Scientist: The target is a secreted protein from Paracoccaceae, or possibly one domain of it: MRIAALIALVASPALGADDRPLSAEAFAALTTGRTITYSSGGIYYGTEQYLPGRRVIWTFGDYCQEGRWDARDDMICFTYEDDEAPSCWIFRRRADGLAAWDDDDPEGEPLVSTYQSRAPMACGPEVGV

The starting nanobody, numbered sequentially along its chain, is: QVQLQESGGGLVQAGGSLRLSCAGSGRFSDNIVIAWFRQAPGKEREFVSSILWGNGRKVYRDSVKGRFTIARDNAANAVYLQMNSLKPEDTAVYYCAARELDYLSYYWGQGTQVTVSS

The predicted pose of the binder on its target:
């Protein structure tokens, strides 16, 4: 005598990622007052301090440069002092931080945030870390 | 690890120009920073400019902005520092240095002397 227990398959909710690019307001809420480190492919890329008024301080680990960010369409664009052109990125929220794709390489390896704090950037006198 | 070969130093009058070159012995990786540092006698070595090889992102110390331009040349596997409007204060030994982004330390070229006379 076989008793087949009918387990009702509860359909999991559709797992469509509503993985939309971050708006300016959402990006500001997630970043302002933070110092965030980014990596690409598991390798350190750089660190950005996010200040009020969409101001930023960036380093590749050596010298710090000041800049600003603004939104353009679905991108966050960074302009640093003496840069020739903005650097634009599509930012998305992840469970454990942020991911960013270069607008010139949207299928490429993203930057992913790997660490954040409320501490100011350590920019040293002339040379970074 | 790629070896660095510097060239282009020399003596120049104030207001003049020089172009430094840093050639790699092999292909630079995309995540390498190529930087110029300088050291005047009795002073600490100081950062001048850098470029990230993979995407060409540039950094300048404040005192050289508008006068110095860093550039990469993929075909020549080299980085250049164009130094314009030179001042006696720019007199130093200029070092090319390279660092993978994931490392804390640079490895260094031999240095090239730049002397700016008044």
């Amino acid at each position: 005598m076989r008793i087949a227990a009918l387990i009702a398959l509860v359909a999991s909710p559709a797992l469509g990622a509503d993985d939309r690019p971050l708006s300016a307001e959402a990006f500001a809420a997630l970043t302002t007052g933070r110092t965030i480190t980014y990596s690409s492919g598991g390798i350190y890329y750089g660190t950005e301090q996010y200040l009020p008024g969409r101001r930023v301080i960036w380093t590749f680990g050596d010298y710090c440069q000041e800049g600003r960010w603004d939104a353009r369409d679905d991108m966050i664009c960074f302009t640093y002092e003496d840069d020739e052109a903005p650097s634009c990125w599509i930012f998305r929220r992840r469970a454990d931080g942020l991911a960013a794709w270069d607008d010139d390489d949207p299928e490429g390896e993203p930057l992913v945030s790997t660490y954040q704090s409320r501490a100011p950037m350590a920019c040293g006198p002339e040379v970074g870390v | 690890q790629v070896q660095l070969q510097e060239s282009g130093g020399g003596l120049v009058q104030a207001g003049g120009s020089l172009r430094l070159s840093c050639a790699g012995s092999g292909r630079f990786s995309d995540n390498i920073v190529i930087a110029w540092f300088r050291q005047a006698p009795g002073k600490e070595r100081e950062f001048v400019s850098s470029i990230l090889w993979g995407n060409g992102r540039k950094v300048y110390r404040d005192s050289v902005k508008g006068r110095f331009t860093i550039a990469r040349d993929n075909a020549a596997n080299a980085v250049y520092l164009q130094m314009n409007s030179l001042k006696p204060e720019d007199t130093a030994v200029y070092y090319c240095a390279a660092r993978e982004l994931d490392y804390l330390s640079y490895y260094w070229g031999q240095g090239t002397q730049v002397t700016v006379s008044s």

Colleague: All structures and binding effects here are predicted by computation, not measured.

Scientist: What does L52F/D102N do to the nanobody?

Colleague: Predicted affinity decreases sharply. Originally, L52 in CDR2 rests against target Y45 and F60, while D102 in CDR3 touches target I43 and hydrogen-bonds to the backbone of target Y44. The variant has no reliable pose, so its contacts are unknown. Phenylalanine may crowd the target's rings, but either replacement could be responsible.

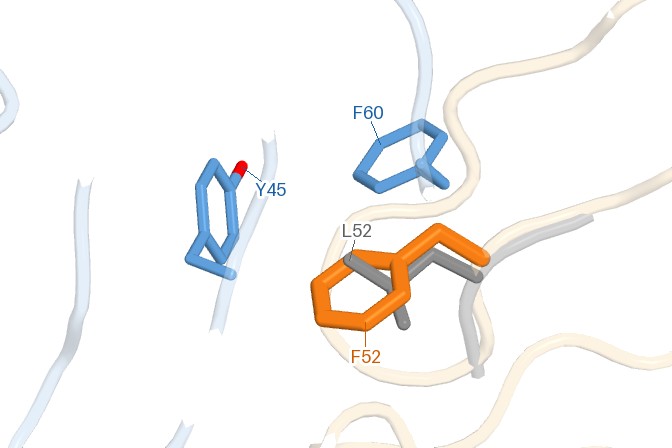
L52F is shown near target Y45 and F60, with the old side chain gray, the new one orange and target residues blue. Dashes in these pictures mark polar contacts in a single prediction; the text goes by what most predictions agree on, which may be fewer bonds.

Scientist: Back on the starting design, what about L101R/D102S/L104F/Y106S, all in CDR3?

Colleague: It is predicted to be strongly deleterious. Binder L101 lies against target Y44, Y45 and F60, binder Y106 hydrogen-bonds to target D62, and binder L104 has no steady partner. The variant cannot be placed with confidence. Putting a charge on that aromatic patch and shortening the tyrosine are both plausible costs.

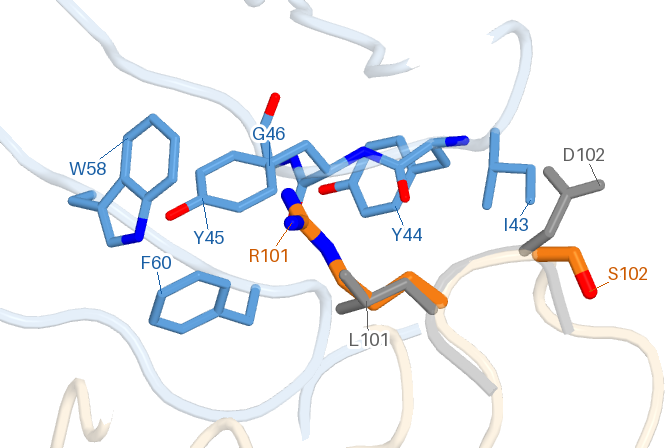
L101R/D102S is overlaid on the earlier pose near target I43, Y44, Y45 and F60.

Scientist: And N31I/D102V?

Colleague: This variant is predicted to bind more weakly. N31 in CDR1 only grazes target I43, and valine at binder 102 has no side-chain group to hydrogen-bond with target Y44. Without a dependable new pose, though, the cause stays open.

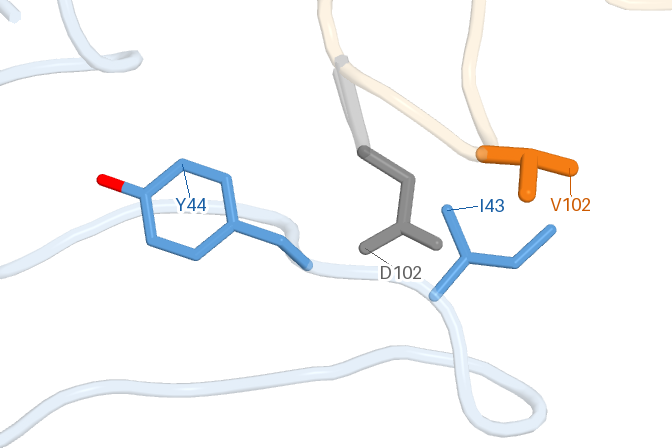
D102V is overlaid on the earlier pose beside target I43 and Y44.

Scientist: How does L101I/D102N fare?

Colleague: The modelled interface deteriorates greatly, leaving no trustworthy pose. Isoleucine branches closer to the backbone than leucine and may fit target Y44, Y45 and F60 less well. However, D102N is common to two large losses, so it is equally suspect.

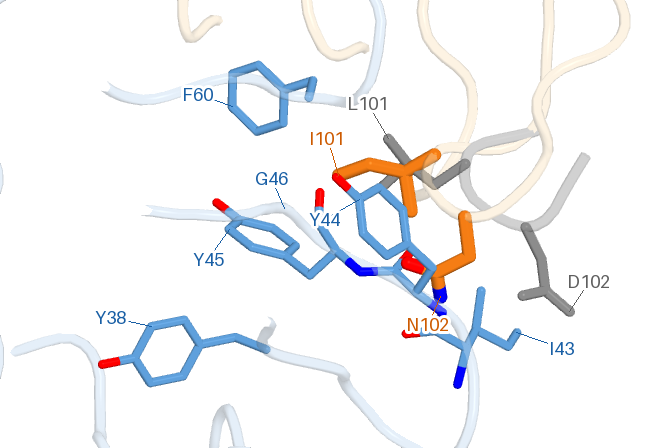
L101I/D102N is superimposed on the earlier pose near target I43, Y44, Y45 and F60.

Scientist: What happens with K58R/R99A/L101V/Y106Q?

Colleague: It is predicted to destabilize the complex. K58 in CDR2 forms a salt bridge with target E84 and a backbone hydrogen bond with target Q65. R99 in CDR3 pairs with target D62 and bonds to the backbone of target F60. The new arrangement is uncertain, but alanine cannot replace that arginine's interactions, and the smaller residues at binder 101 and 106 probably cover less surface.

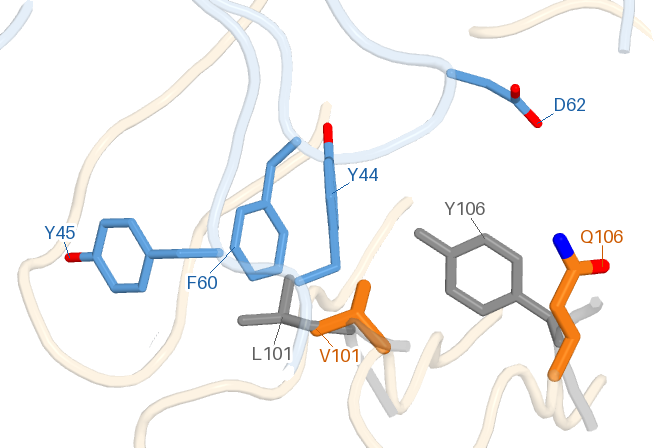
L101V/Y106Q is shown with target Y44, Y45, F60 and D62.

Scientist: And K58N/V59I in CDR2?

Colleague: Predicted affinity decreases steeply. Asparagine lacks the charge that pairs with target E84, and isoleucine adds bulk where binder V59 meets target F60 and Y63. Either might matter, and no convincing pose settles it. The starting sequence remains the best design so far.

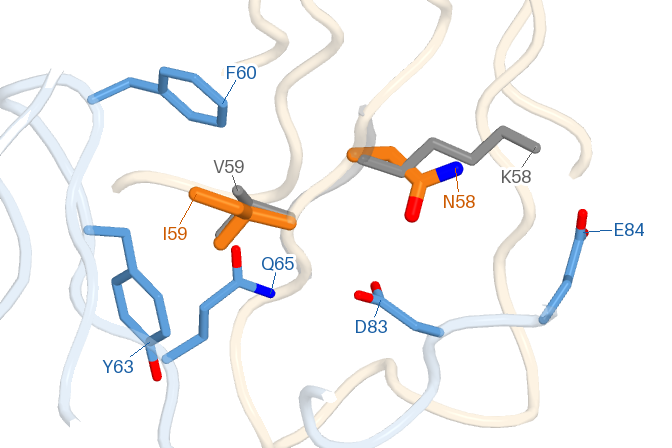
K58N/V59I is overlaid on the earlier pose near target F60, Y63, Q65 and E84.

Scientist: What does V33L/D102S do?

Colleague: It is predicted to be beneficial and becomes the best design so far. In CDR1, V33 hardly reaches target D62, whereas the longer leucine settles against target F60. Binder S102 loses the hydrogen bond and only brushes target I43 and Y44, so that bond appears dispensable here. Framework K65 also gains packing against target E81. The added hydrophobic contact may explain the gain, though the replacements are not separated.

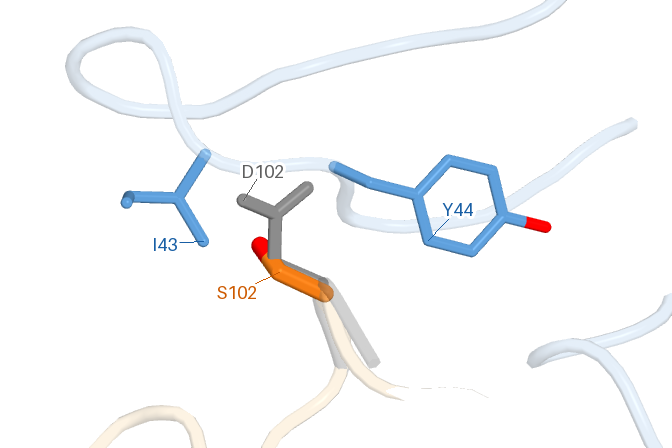
D102S is shown beside target I43 and Y44.

Scientist: With those two carried forward, what about R99L/S102V?

Colleague: That is predicted to destabilize the complex severely, and its placement is unresolved. Leucine cannot make the polar interactions that binder R99 has with target F60 and D62 in the starting model. Valine at binder 102 also appears in an earlier weaker variant, so it may contribute.

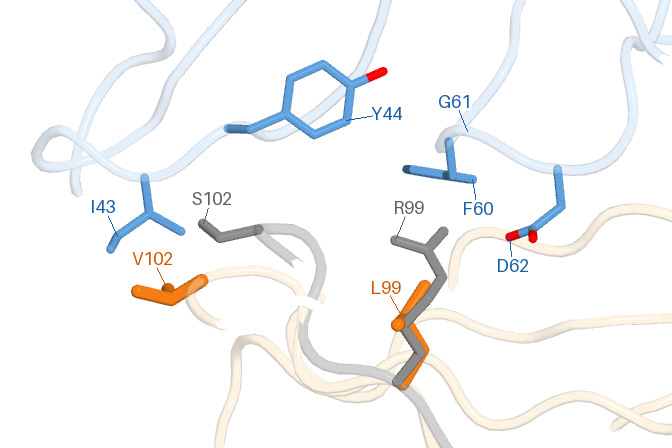
R99L/S102V is overlaid on the earlier pose near target I43, Y44, F60 and D62.

Scientist: How about K58P/L101Y/S102L/Y106R?

Colleague: It is predicted to bind far more weakly, with no clear pose. Binder K58 now only skims the target, but proline could distort its backbone. Tyrosine at binder 101 may crowd the aromatic patch. Arginine at binder 106 could attract target D62, yet it removes the ring that lies against that residue.

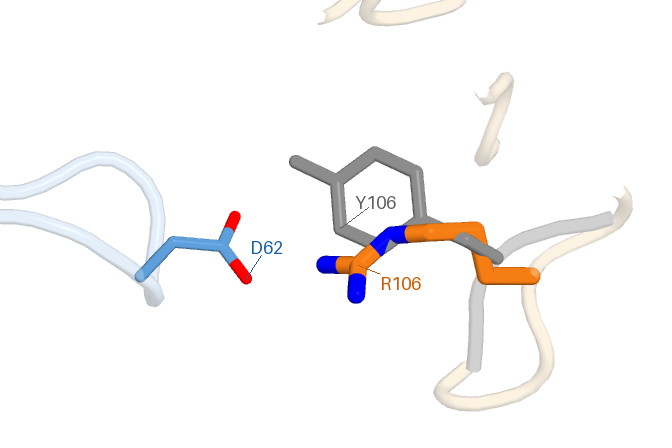
Y106R is superimposed on the earlier pose beside target D62.

Scientist: And N31S/L101F?

Colleague: The modelled interface deteriorates badly. Binder N31 has only a marginal contact with target I43, so suspicion falls more on binder 101, which meets three target rings. Hydrophobicity alone may not substitute for leucine's shape, although there is no reliable pose to confirm this.

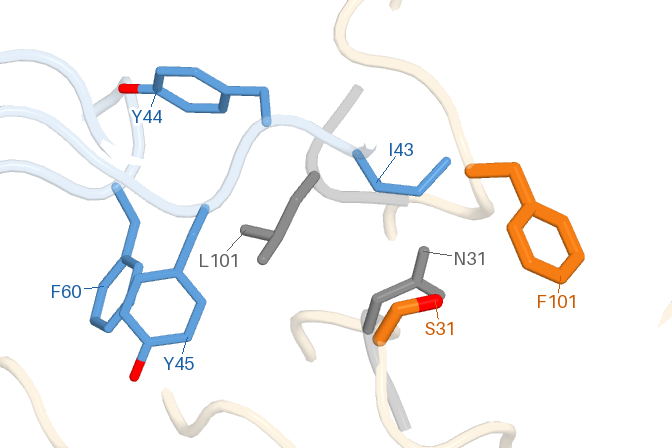
N31S/L101F is overlaid on the earlier pose near target I43, Y44, Y45 and F60.

Scientist: What comes of R57M/S102Y?

Colleague: The pair is predicted to be highly deleterious. R57 in CDR2 lies along target W58, F60 and Y80 and hydrogen-bonds to target Q65. Methionine is also long but lacks the polar tip, while tyrosine adds considerable bulk near target I43 and Y44. Both are possible causes, as the new contacts cannot be assigned.

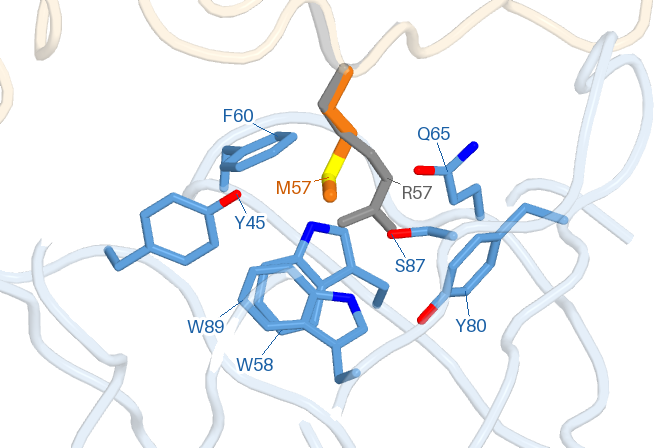
R57M is overlaid on the earlier pose among target W58, F60, Q65 and Y80.

Scientist: What about N55H/L101I/S102L/Y106D?

Colleague: Predicted affinity decreases greatly, and no dependable pose emerges. N55 in CDR2 hydrogen-bonds to target Y45, a geometry histidine may not reproduce. Aspartate at binder 106 would put a negative charge near target D62, and the other two replacements may disturb the fit around target Y44.

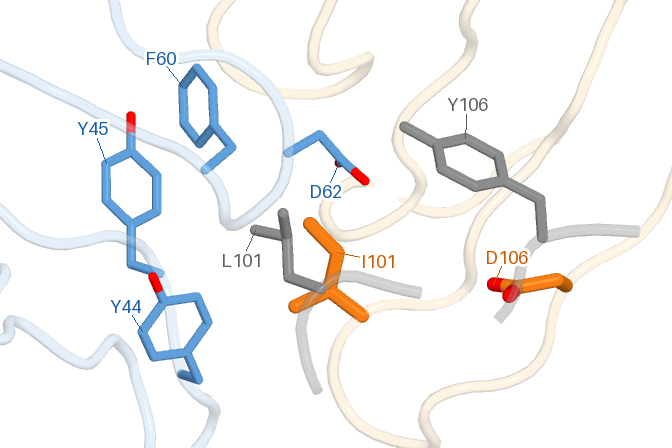
L101I/Y106D is superimposed on the earlier pose near target Y44, Y45, F60 and D62.

Scientist: And L33G/N55Y?

Colleague: This one is predicted to bind much more weakly. Glycine removes the side chain that covers target F60 and may loosen CDR1, while tyrosine may be too large for asparagine's place beside target Y45. These are inferences, since the variant's position is uncertain.

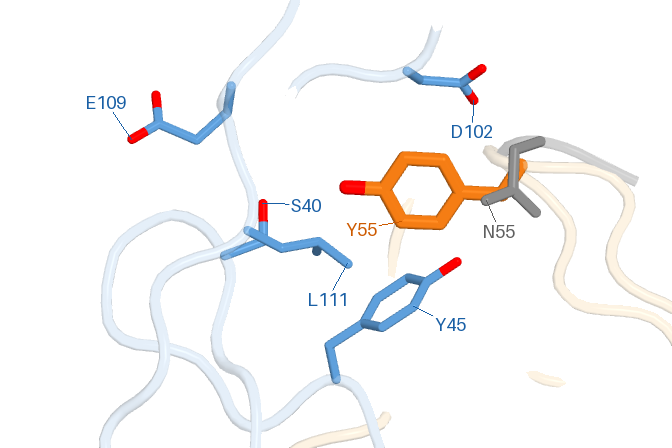
N55Y is overlaid on the earlier pose near target S40, Y45 and D102.

Scientist: How does G54K/S105D fare?

Colleague: Predicted affinity increases, so both replacements join the best design so far. Neither position 54 in CDR2 nor 105 in CDR3 steadily touches the target before or after, and binder L101 loses its contact with target Y44. The contacts do not explain this gain.

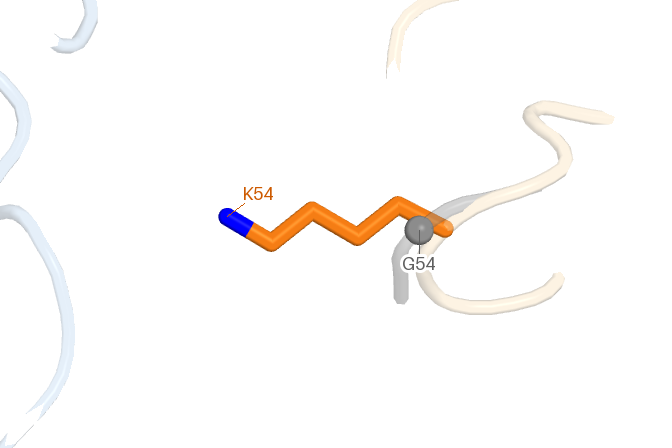
G54K is shown with no target residue close enough to draw.

Scientist: Building on that, what does N31F/Y103E do?

Colleague: It is predicted to stabilize the complex, and both replacements are kept. Binder N31 has no steady partner at this stage, but phenylalanine reaches target S40 and Y45. Position 103 in CDR3 makes no lasting contact as either residue. Extra coverage of the aromatic patch is a plausible reason, although N31F is not tested alone.

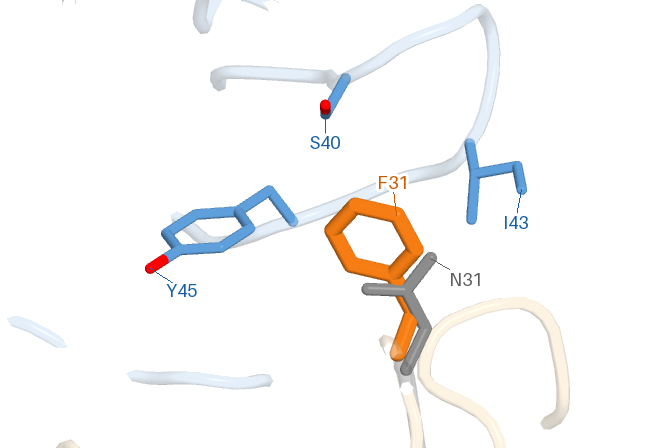
N31F is shown near target S40, I43 and Y45.

Scientist: And adding I32F/I34V/W53M/L104E?

Colleague: The modelled interface improves, making this the best design so far. None of the four original residues has a steady target contact. Now F32 in CDR1 nestles against target Y45 and F60, and E104 in CDR3 leans on target Y44, while binder V34 and M53 remain without partners.

The pose also shifts. Framework F37 and F47 gain contact with target D62, and binder K54 forms a salt bridge with target D102. Meanwhile, binder F31 leaves target S40 and Y45, and binder L52 leaves target Y45. Ring packing by F32 may help, but the credit belongs to the set.

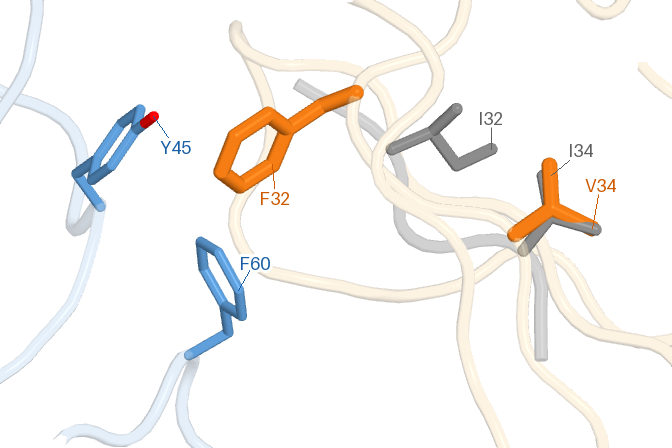
I32F/I34V is shown with target Y45 and F60.

Scientist: Which design is best overall?

Colleague: The one carrying N31F/I32F/V33L/I34V/W53M/G54K/D102S/Y103E/L104E/S105D. It is predicted to bind far more tightly than the start, with a confidently modelled interface.

Its sequence is: QVQLQESGGGLVQAGGSLRLSCAGSGRFSDFFLVAWFRQAPGKEREFVSSILMKNGRKVYRDSVKGRFTIARDNAANAVYLQMNSLKPEDTAVYYCAARELSEEDYYWGQGTQVTVSS

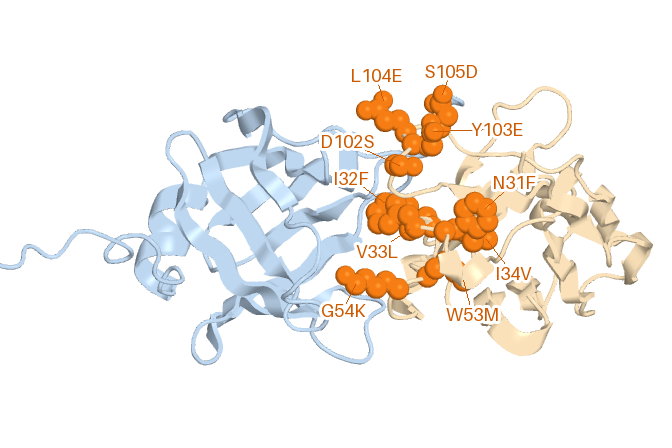
The final complex shows the target in pale blue, the binder in pale orange and the side chains that differ from the start as orange spheres.

Scientist: What does this target want from a binder?

Colleague: The predictions favor hydrophobic coverage of its aromatic residues. Binder F32, L33, L52 and L101 cover the patch formed by target Y45 and F60, while binder F47, V59 and R61 meet target Y63.

Around that core, they favor positive side chains facing acids: binder K54 with target D102, binder R57 with target D83, and binder K65 with target E81 and D82. Hydrogen-bonding side chains complete the interface, with binder R57 reaching target Q65, binder Y106 reaching target D62, and binder R99 now reaching the backbone of target Y44. Small serine is tolerated at binder 102, as are acids at binder 103 to 105.

The predictions argue against replacing binder R57, R99, L101 or Y106, and suggest caution at binder L52, N55, K58 and V59, with glycine at 33, and with hydrophobic or bulky residues at 102. Every variant with such a change is predicted to bind more weakly, but each carries several replacements, so the individual costs remain uncertain. The predicted gains come with keeping the core residues and changing positions that have little target contact, especially in CDR1.